Designing a minibinder for the mouse Sam50 POTRA domain

The binder covers a largely hydrophobic surface where a helix runs beside an exposed strand edge. That surface belongs to the POTRA domain of mouse sorting and assembly machinery component 50 homolog (Sam50). All structures here are predicted, and every effect reflects a model's assessment of the interface, not a measurement.

Target sequence: VVVQHVHFDGLGRTKDDIIICEIGEVFKAKNLIEVMRRSHEAREKLLRLGIFRQVDVLIDTCHGEDALPNGLDVTFEVTEL

Starting binder, 81 residues: SAVEREARWLASGGLQMLSPKNMYPLATMLVEDMAGSAERLRYFIRDFKEEARGNKFIRRIANKIEKVVERLLPEEAAAAN

Backbone model:
């Protein structure tokens, strides 16, 4: 299992640099359970920043021409305060 | 125990992060992650069945997970009845 992409949806005014550390840990996961755990931890850390009303995680297989059979896409859907 | 806490978290919170449009491949990856530990798998199967009674999203992925377990780990499927 490899995380191929991490997406952030809903960033209007928030600069990407405040989230880079949190999403970087998701790329280190070696299996799906670890992806789930690291993504959940990232969600909790993002909520603790106090700038998001809601953070949701969606984990899916990769699609497209560059997709690996064991590739995952992780999307963080956020709603800013 | 750690195994029991992991199983409960996966059943109640972790599975909800998985995309409903590609449930079968995700279920396969999840079962493969647990395949090395019959204890992890038995606790997980118990807990997701309980959660599925009250949650239709979990029921959908639970059905896929059970089919995957029957295919990949027939000894464990027989033990779970």
């Amino acid at each position: 299992v490899v995380v191929q992409h991490v997406h952030f949806d809903g960033l209007g005014r928030t600069k990407d640099d405040i989230i880079i550390c949190e999403i970087g840990e998701v790329f280190k996961a070696k299996n799906l359970i670890e992806v789930m755990r690291r993504s959940h931890e990232a969600r909790e850390k993002l909520l603790r920043l106090g700038i998001f009303r809601q953070v949701d995680v969606l984990i899916d297989t990769c699609h497209g021409e560059d997709a690996l059979p064991n590739g995952l896409d992780v999307t963080f859907e956020v709603t800013e305060l | 125990s750690a195994v029991e806490r992991e199983a409960r978290w996966l059943a109640s919170g972790g599975l909800q992060m998985l995309s409903p449009k590609n449930m079968y491949p995700l279920a396969t990856m999840l079962v493969e992650d647990m395949a090395g530990s019959a204890e992890r798998l038995r606790y997980f199967i118990r807990d997701f069945k309980e959660e599925a009674r009250g949650n239709k999203f979990i029921r959908r992925i639970a059905n896929k997970i059970e089919k995957v377990v029957e295919r990949l780990l027939p000894e464990e499927a027989a033990a779970a009845n």

In binder helix 1, E6 forms a salt bridge with target R37, while W9 and L10 lie along the target helix. Binder M17 and S19 make backbone hydrogen bonds with I59 on the target strand, and binder N22 bonds to target D60 and H63. From helix 2, L26, M29, L30 and D33 cover the area around target L32, I33, T61 and L72. Each variant is made from the best design so far, called the template.

What does G13K+G14A do in helix 1?

Result: Predicted affinity rises, and this variant becomes the template. G13 has no steady partner, whereas K13 brushes target M36 and H40. Position 14 grazes target M36 before and after. Replacing flexible glycines may steady the helix, though neither swap can take the credit alone.

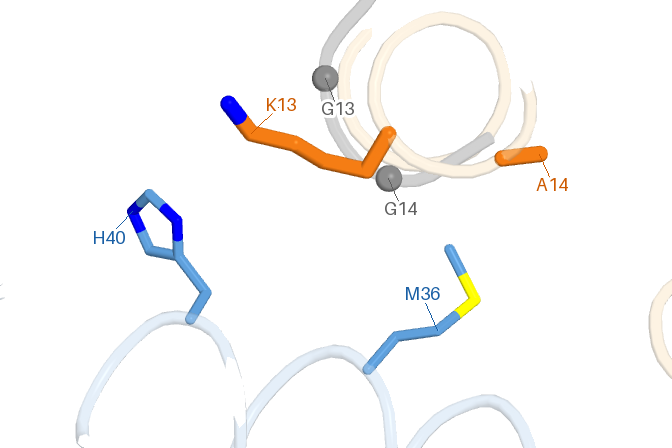
G13K+G14A beside target M36 and H40, with old side chains gray, new ones orange and target residues blue. Throughout, dashed lines are the polar contacts of just the one model drawn; the text goes by what most predictions agree on, which may be fewer bonds.

How does W9N+K13Y+M17L+L30I fare?

Result: The modelled interface is about as good, and the template stays. N9 gives up the tryptophan's contacts with target M36, R37 and H40, but Y13 takes them over, so one aromatic ring may compensate for another. L17, and I30 in helix 2, keep their predecessors' hydrophobic partners.

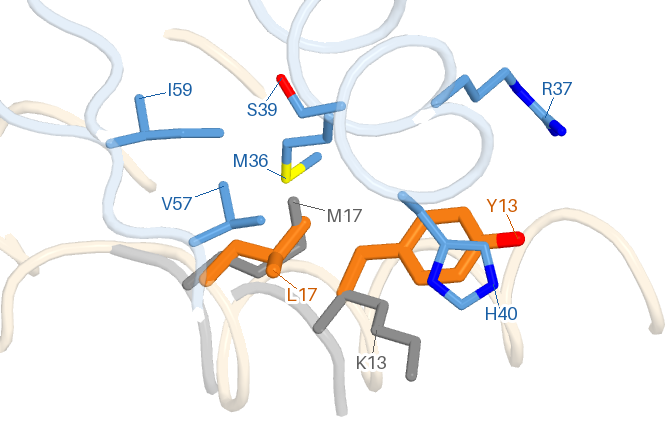
M17L and K13Y with target M36, R37, S39, H40, V57 and I59.

What happens with W9F in helix 1?

Result: The swap is predicted to be harmless, but is not kept. The smaller ring still rests against target R37 and H40 while losing M36, which suggests that phenylalanine covers enough of this patch.

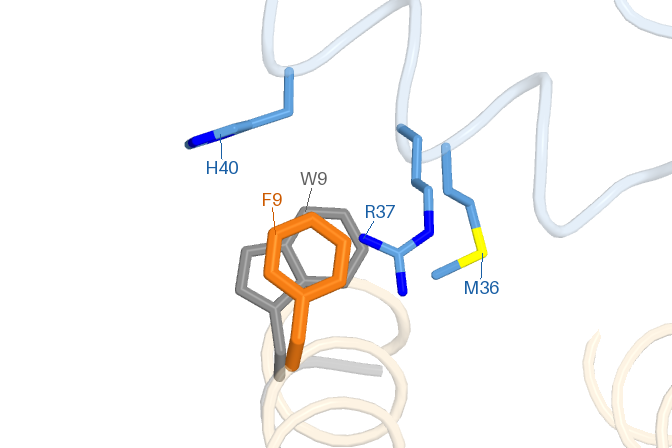
W9F with target M36, R37 and H40.

What about P74K in helix 4?

Result: This variant is expected to be a stronger binder and becomes the template. Neither residue has a steady target partner, so contacts do not explain the gain. Removing a proline may let the helix form more regularly.

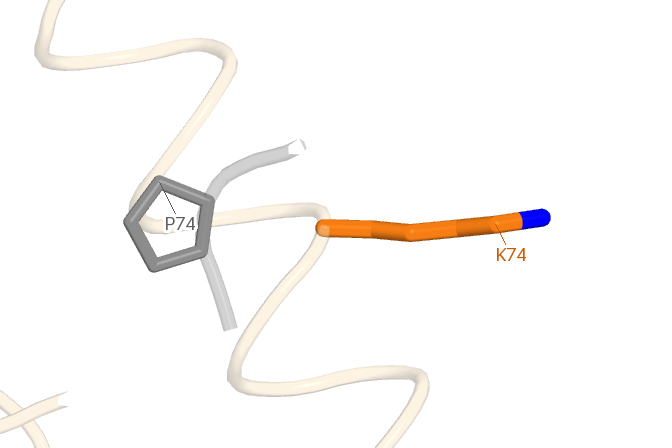
P74K, with no target residue close enough to draw.

What comes of V31A+F57Y+I58Y+A77E?

Result: Predicted affinity holds level, and the swaps are dropped. Position 31 in helix 2 and the others in helix 4 make no lasting target contact in either form. A salt bridge appears between binder K21 and target D60, without evident benefit.

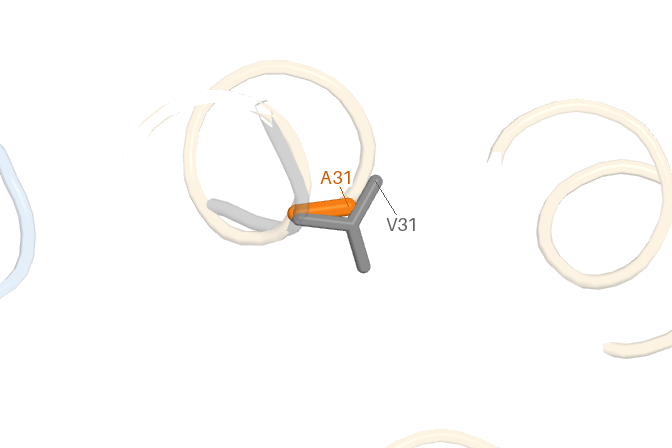
V31A, with no target residue in drawing range.

Does V3T, near the start of helix 1, change anything?

Result: By the model, binding is about equally likely, so the template stands. Threonine resembles valine in shape, and neither engages the target.

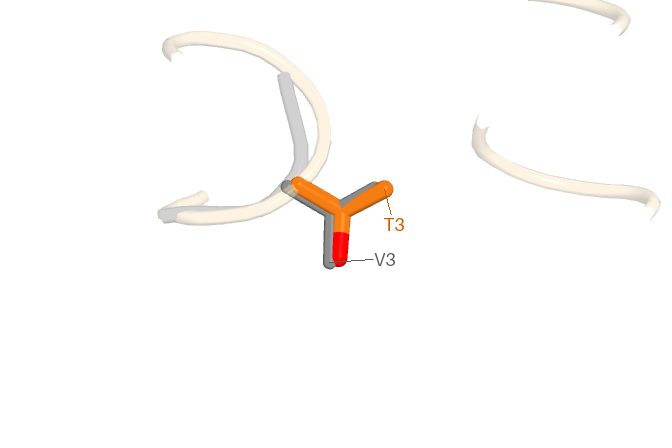
V3T, with no target residue near enough to show.

What is the effect of V31A+R40L+D47F+E70Q?

Result: The set is predicted to be neutral and is not adopted. In helix 3, R40 skims target I33, a touch that L40 lacks. The other positions, in helices 2, 3 and 4, remain off the interface.

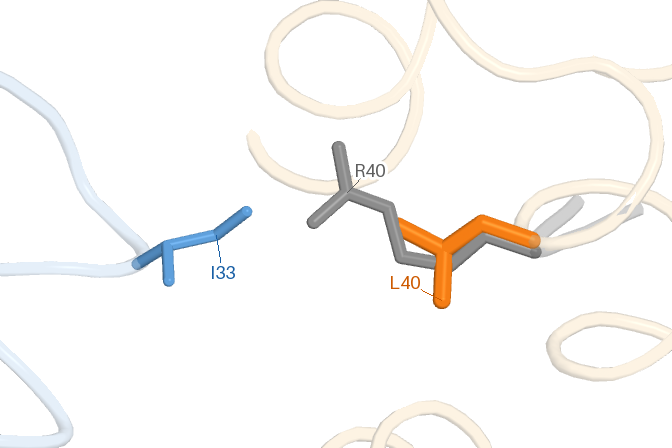
R40L with target I33.

How does the design respond to M17Y+N22L+L26Y+L30G?

Result: The modelled interface deteriorates sharply, and the binder can no longer be placed reliably. In the template, which is retained, M17 sits among target M36, S39, V57 and I59, and loop residue N22 hydrogen-bonds to target D60 and T61. Binder L26 lies against those same strand residues, and L30 covers target L32, I33 and M36. Tyrosines may crowd the site, leucine lacks asparagine's polar group, and glycine removes hydrophobic bulk, but the blame cannot be apportioned.

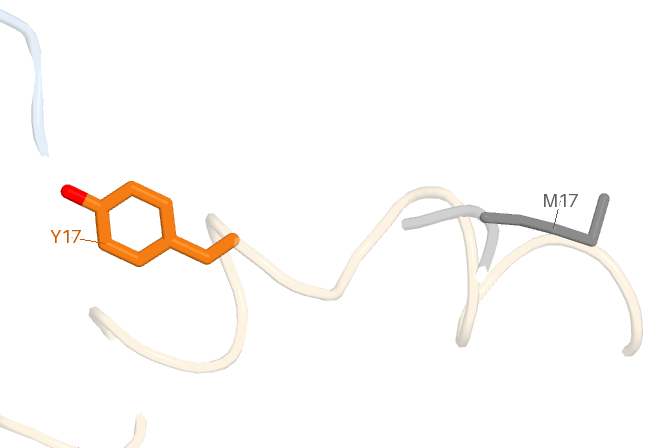
M17Y, with the old binder laid onto the new pose and no target residue close enough to draw.

What does D33Y do in helix 2?

Result: Predicted affinity is essentially unchanged, and D33 stays. The aspartate hydrogen-bonds to the backbone of target L32, whereas the tyrosine bonds to and leans on target N31. Both meet target I33, so one polar contact seems to stand in for another.

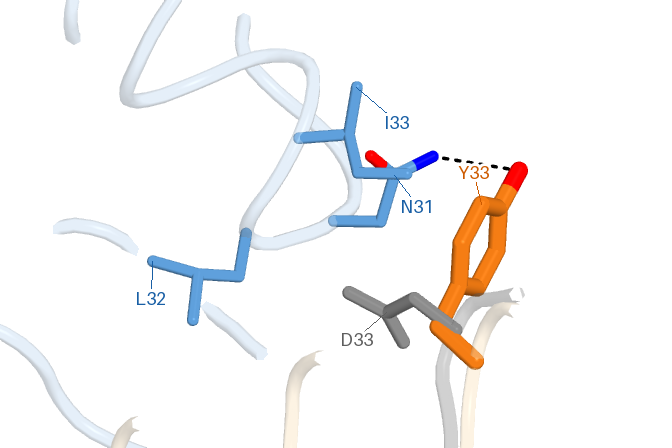
D33Y with target N31, L32 and I33.

Where does V3T+D47F+E70Q+E76I lead?

Result: Predicted affinity rises slightly, and all four swaps enter the template. These positions in helices 1, 3 and 4 have no steady target contact before or after, leaving the gain unexplained. Only E76I is untried in earlier variants, but the combination is also new, so it earns no separate credit.

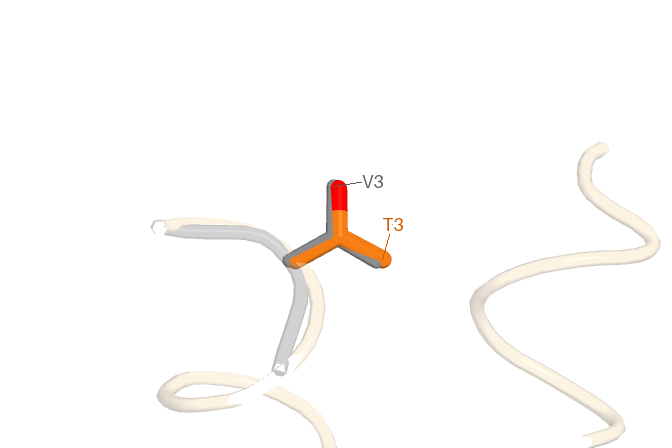
V3T, with no target residue within drawing distance.

What does R40L do by itself?

Result: The variant is expected to bind about as well and is set aside. The light touch from helix 3 on target I33 disappears again. So does the salt bridge from binder E6 to target R37, suggesting that neither is essential.

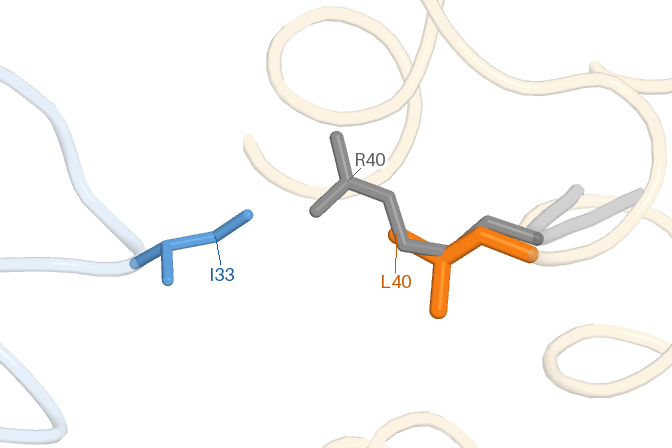
R40L beside target I33.

What follows from L26N in helix 2?

Result: Predicted affinity falls steeply, so L26 remains. Leucine sits firmly against target T61, while asparagine only grazes target L32, I59, D60 and T61. The side chains are similar in size, so the likely cost is placing a polar amide where a nonpolar surface fits.

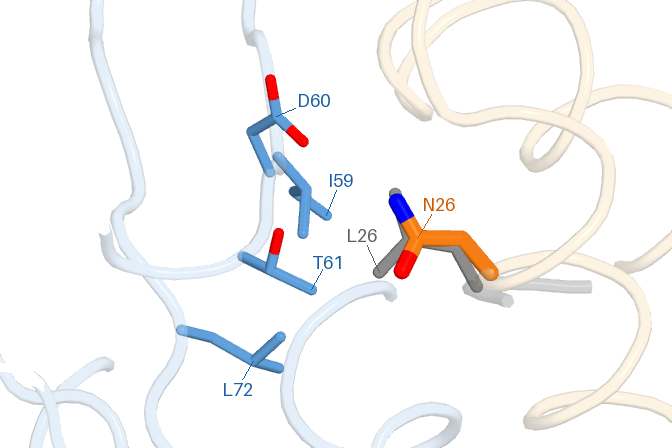
L26N with target I59, D60, T61 and L72.

How does A14G+R40L compare?

Result: The pair is predicted to be harmless, and the template is unchanged. Position 14 brushes target M36 either way, and L40 again loses touch with target I33. Since R40L alone is neutral, the alanine at 14 appears dispensable here.

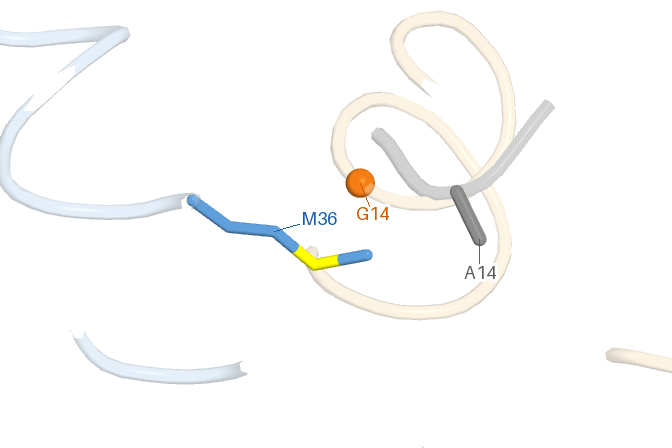
A14G with target M36.

What happens with S19I+M29L?

Result: This variant is far less likely to bind, by the model, and is discarded. In the loop, I19 keeps the backbone bond to target I59 but loses serine's hydrogen bond to target D60. In helix 2, M29 reaches target L72, whereas the branched L29 merely skims target L32. Either loss, or both, could be responsible.

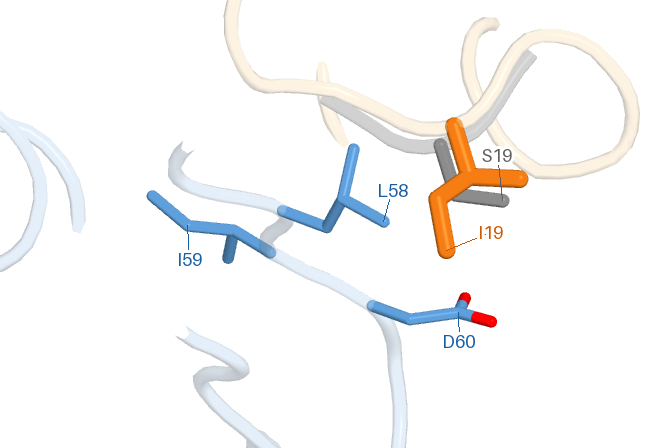
S19I with target L58, I59 and D60.

What does E51G+K74A do in helices 3 and 4?

Result: The modelled interface holds steady, and the template stays. Neither position has a stable target contact before or after. Tolerance of alanine at 74 fits the idea that losing proline matters more than gaining lysine.

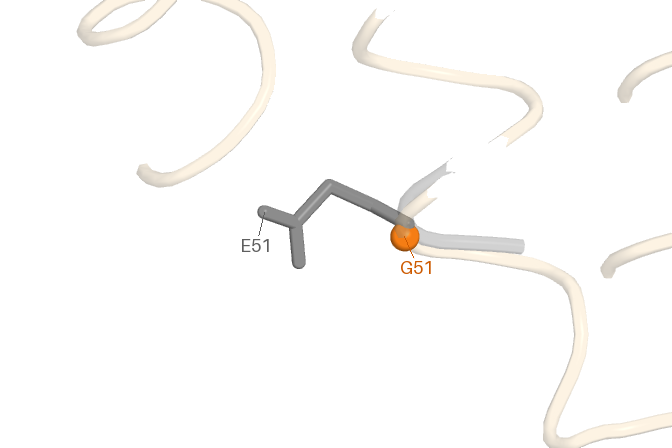
E51G, with no target residue close enough to show.

The best design carries V3T+G13K+G14A+D47F+E70Q+P74K+E76I. It is expected to be a much stronger binder than the start, and its interface is predicted with confidence.

Final sequence: SATEREARWLASKALQMLSPKNMYPLATMLVEDMAGSAERLRYFIRFFKEEARGNKFIRRIANKIEKVVQRLLKEIAAAAN

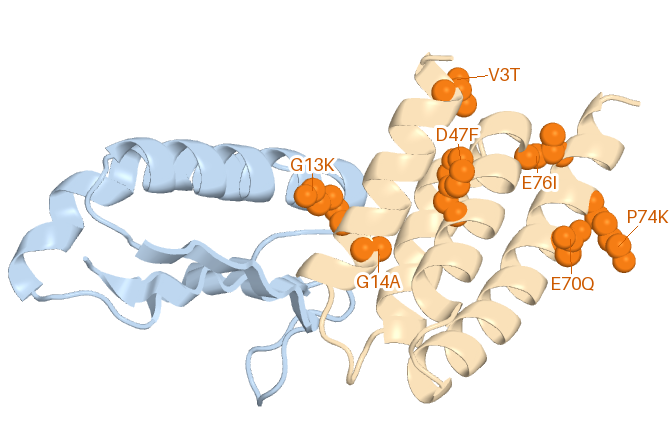
The whole final complex, with the target pale blue, the binder pale orange and side chains that differ from the start as orange spheres.

Against this target, the predictions favor a hydrophobic core bordered by hydrogen bonds to the strand. Binder L10, M17, L18 and L30 cover target L32, I33, M36, V57 and I59, while an aromatic ring at binder position 9, or perhaps 13, lies over target R37 and H40. The clearest single preference is a nonpolar side chain such as leucine at binder position 26, against target T61.

The predictions also favor keeping the backbone pairing of binder positions 17 and 19 with target I59. On evidence from combined swaps, they prefer small polar side chains at binder 19 and 22 beside target D60, and methionine at binder 29 reaching target L72. They argue against a polar amide at binder 26, proline at 74, and wholesale changes of side-chain size in the core. The computed gains come from leaving that core intact and adjusting the helices around it.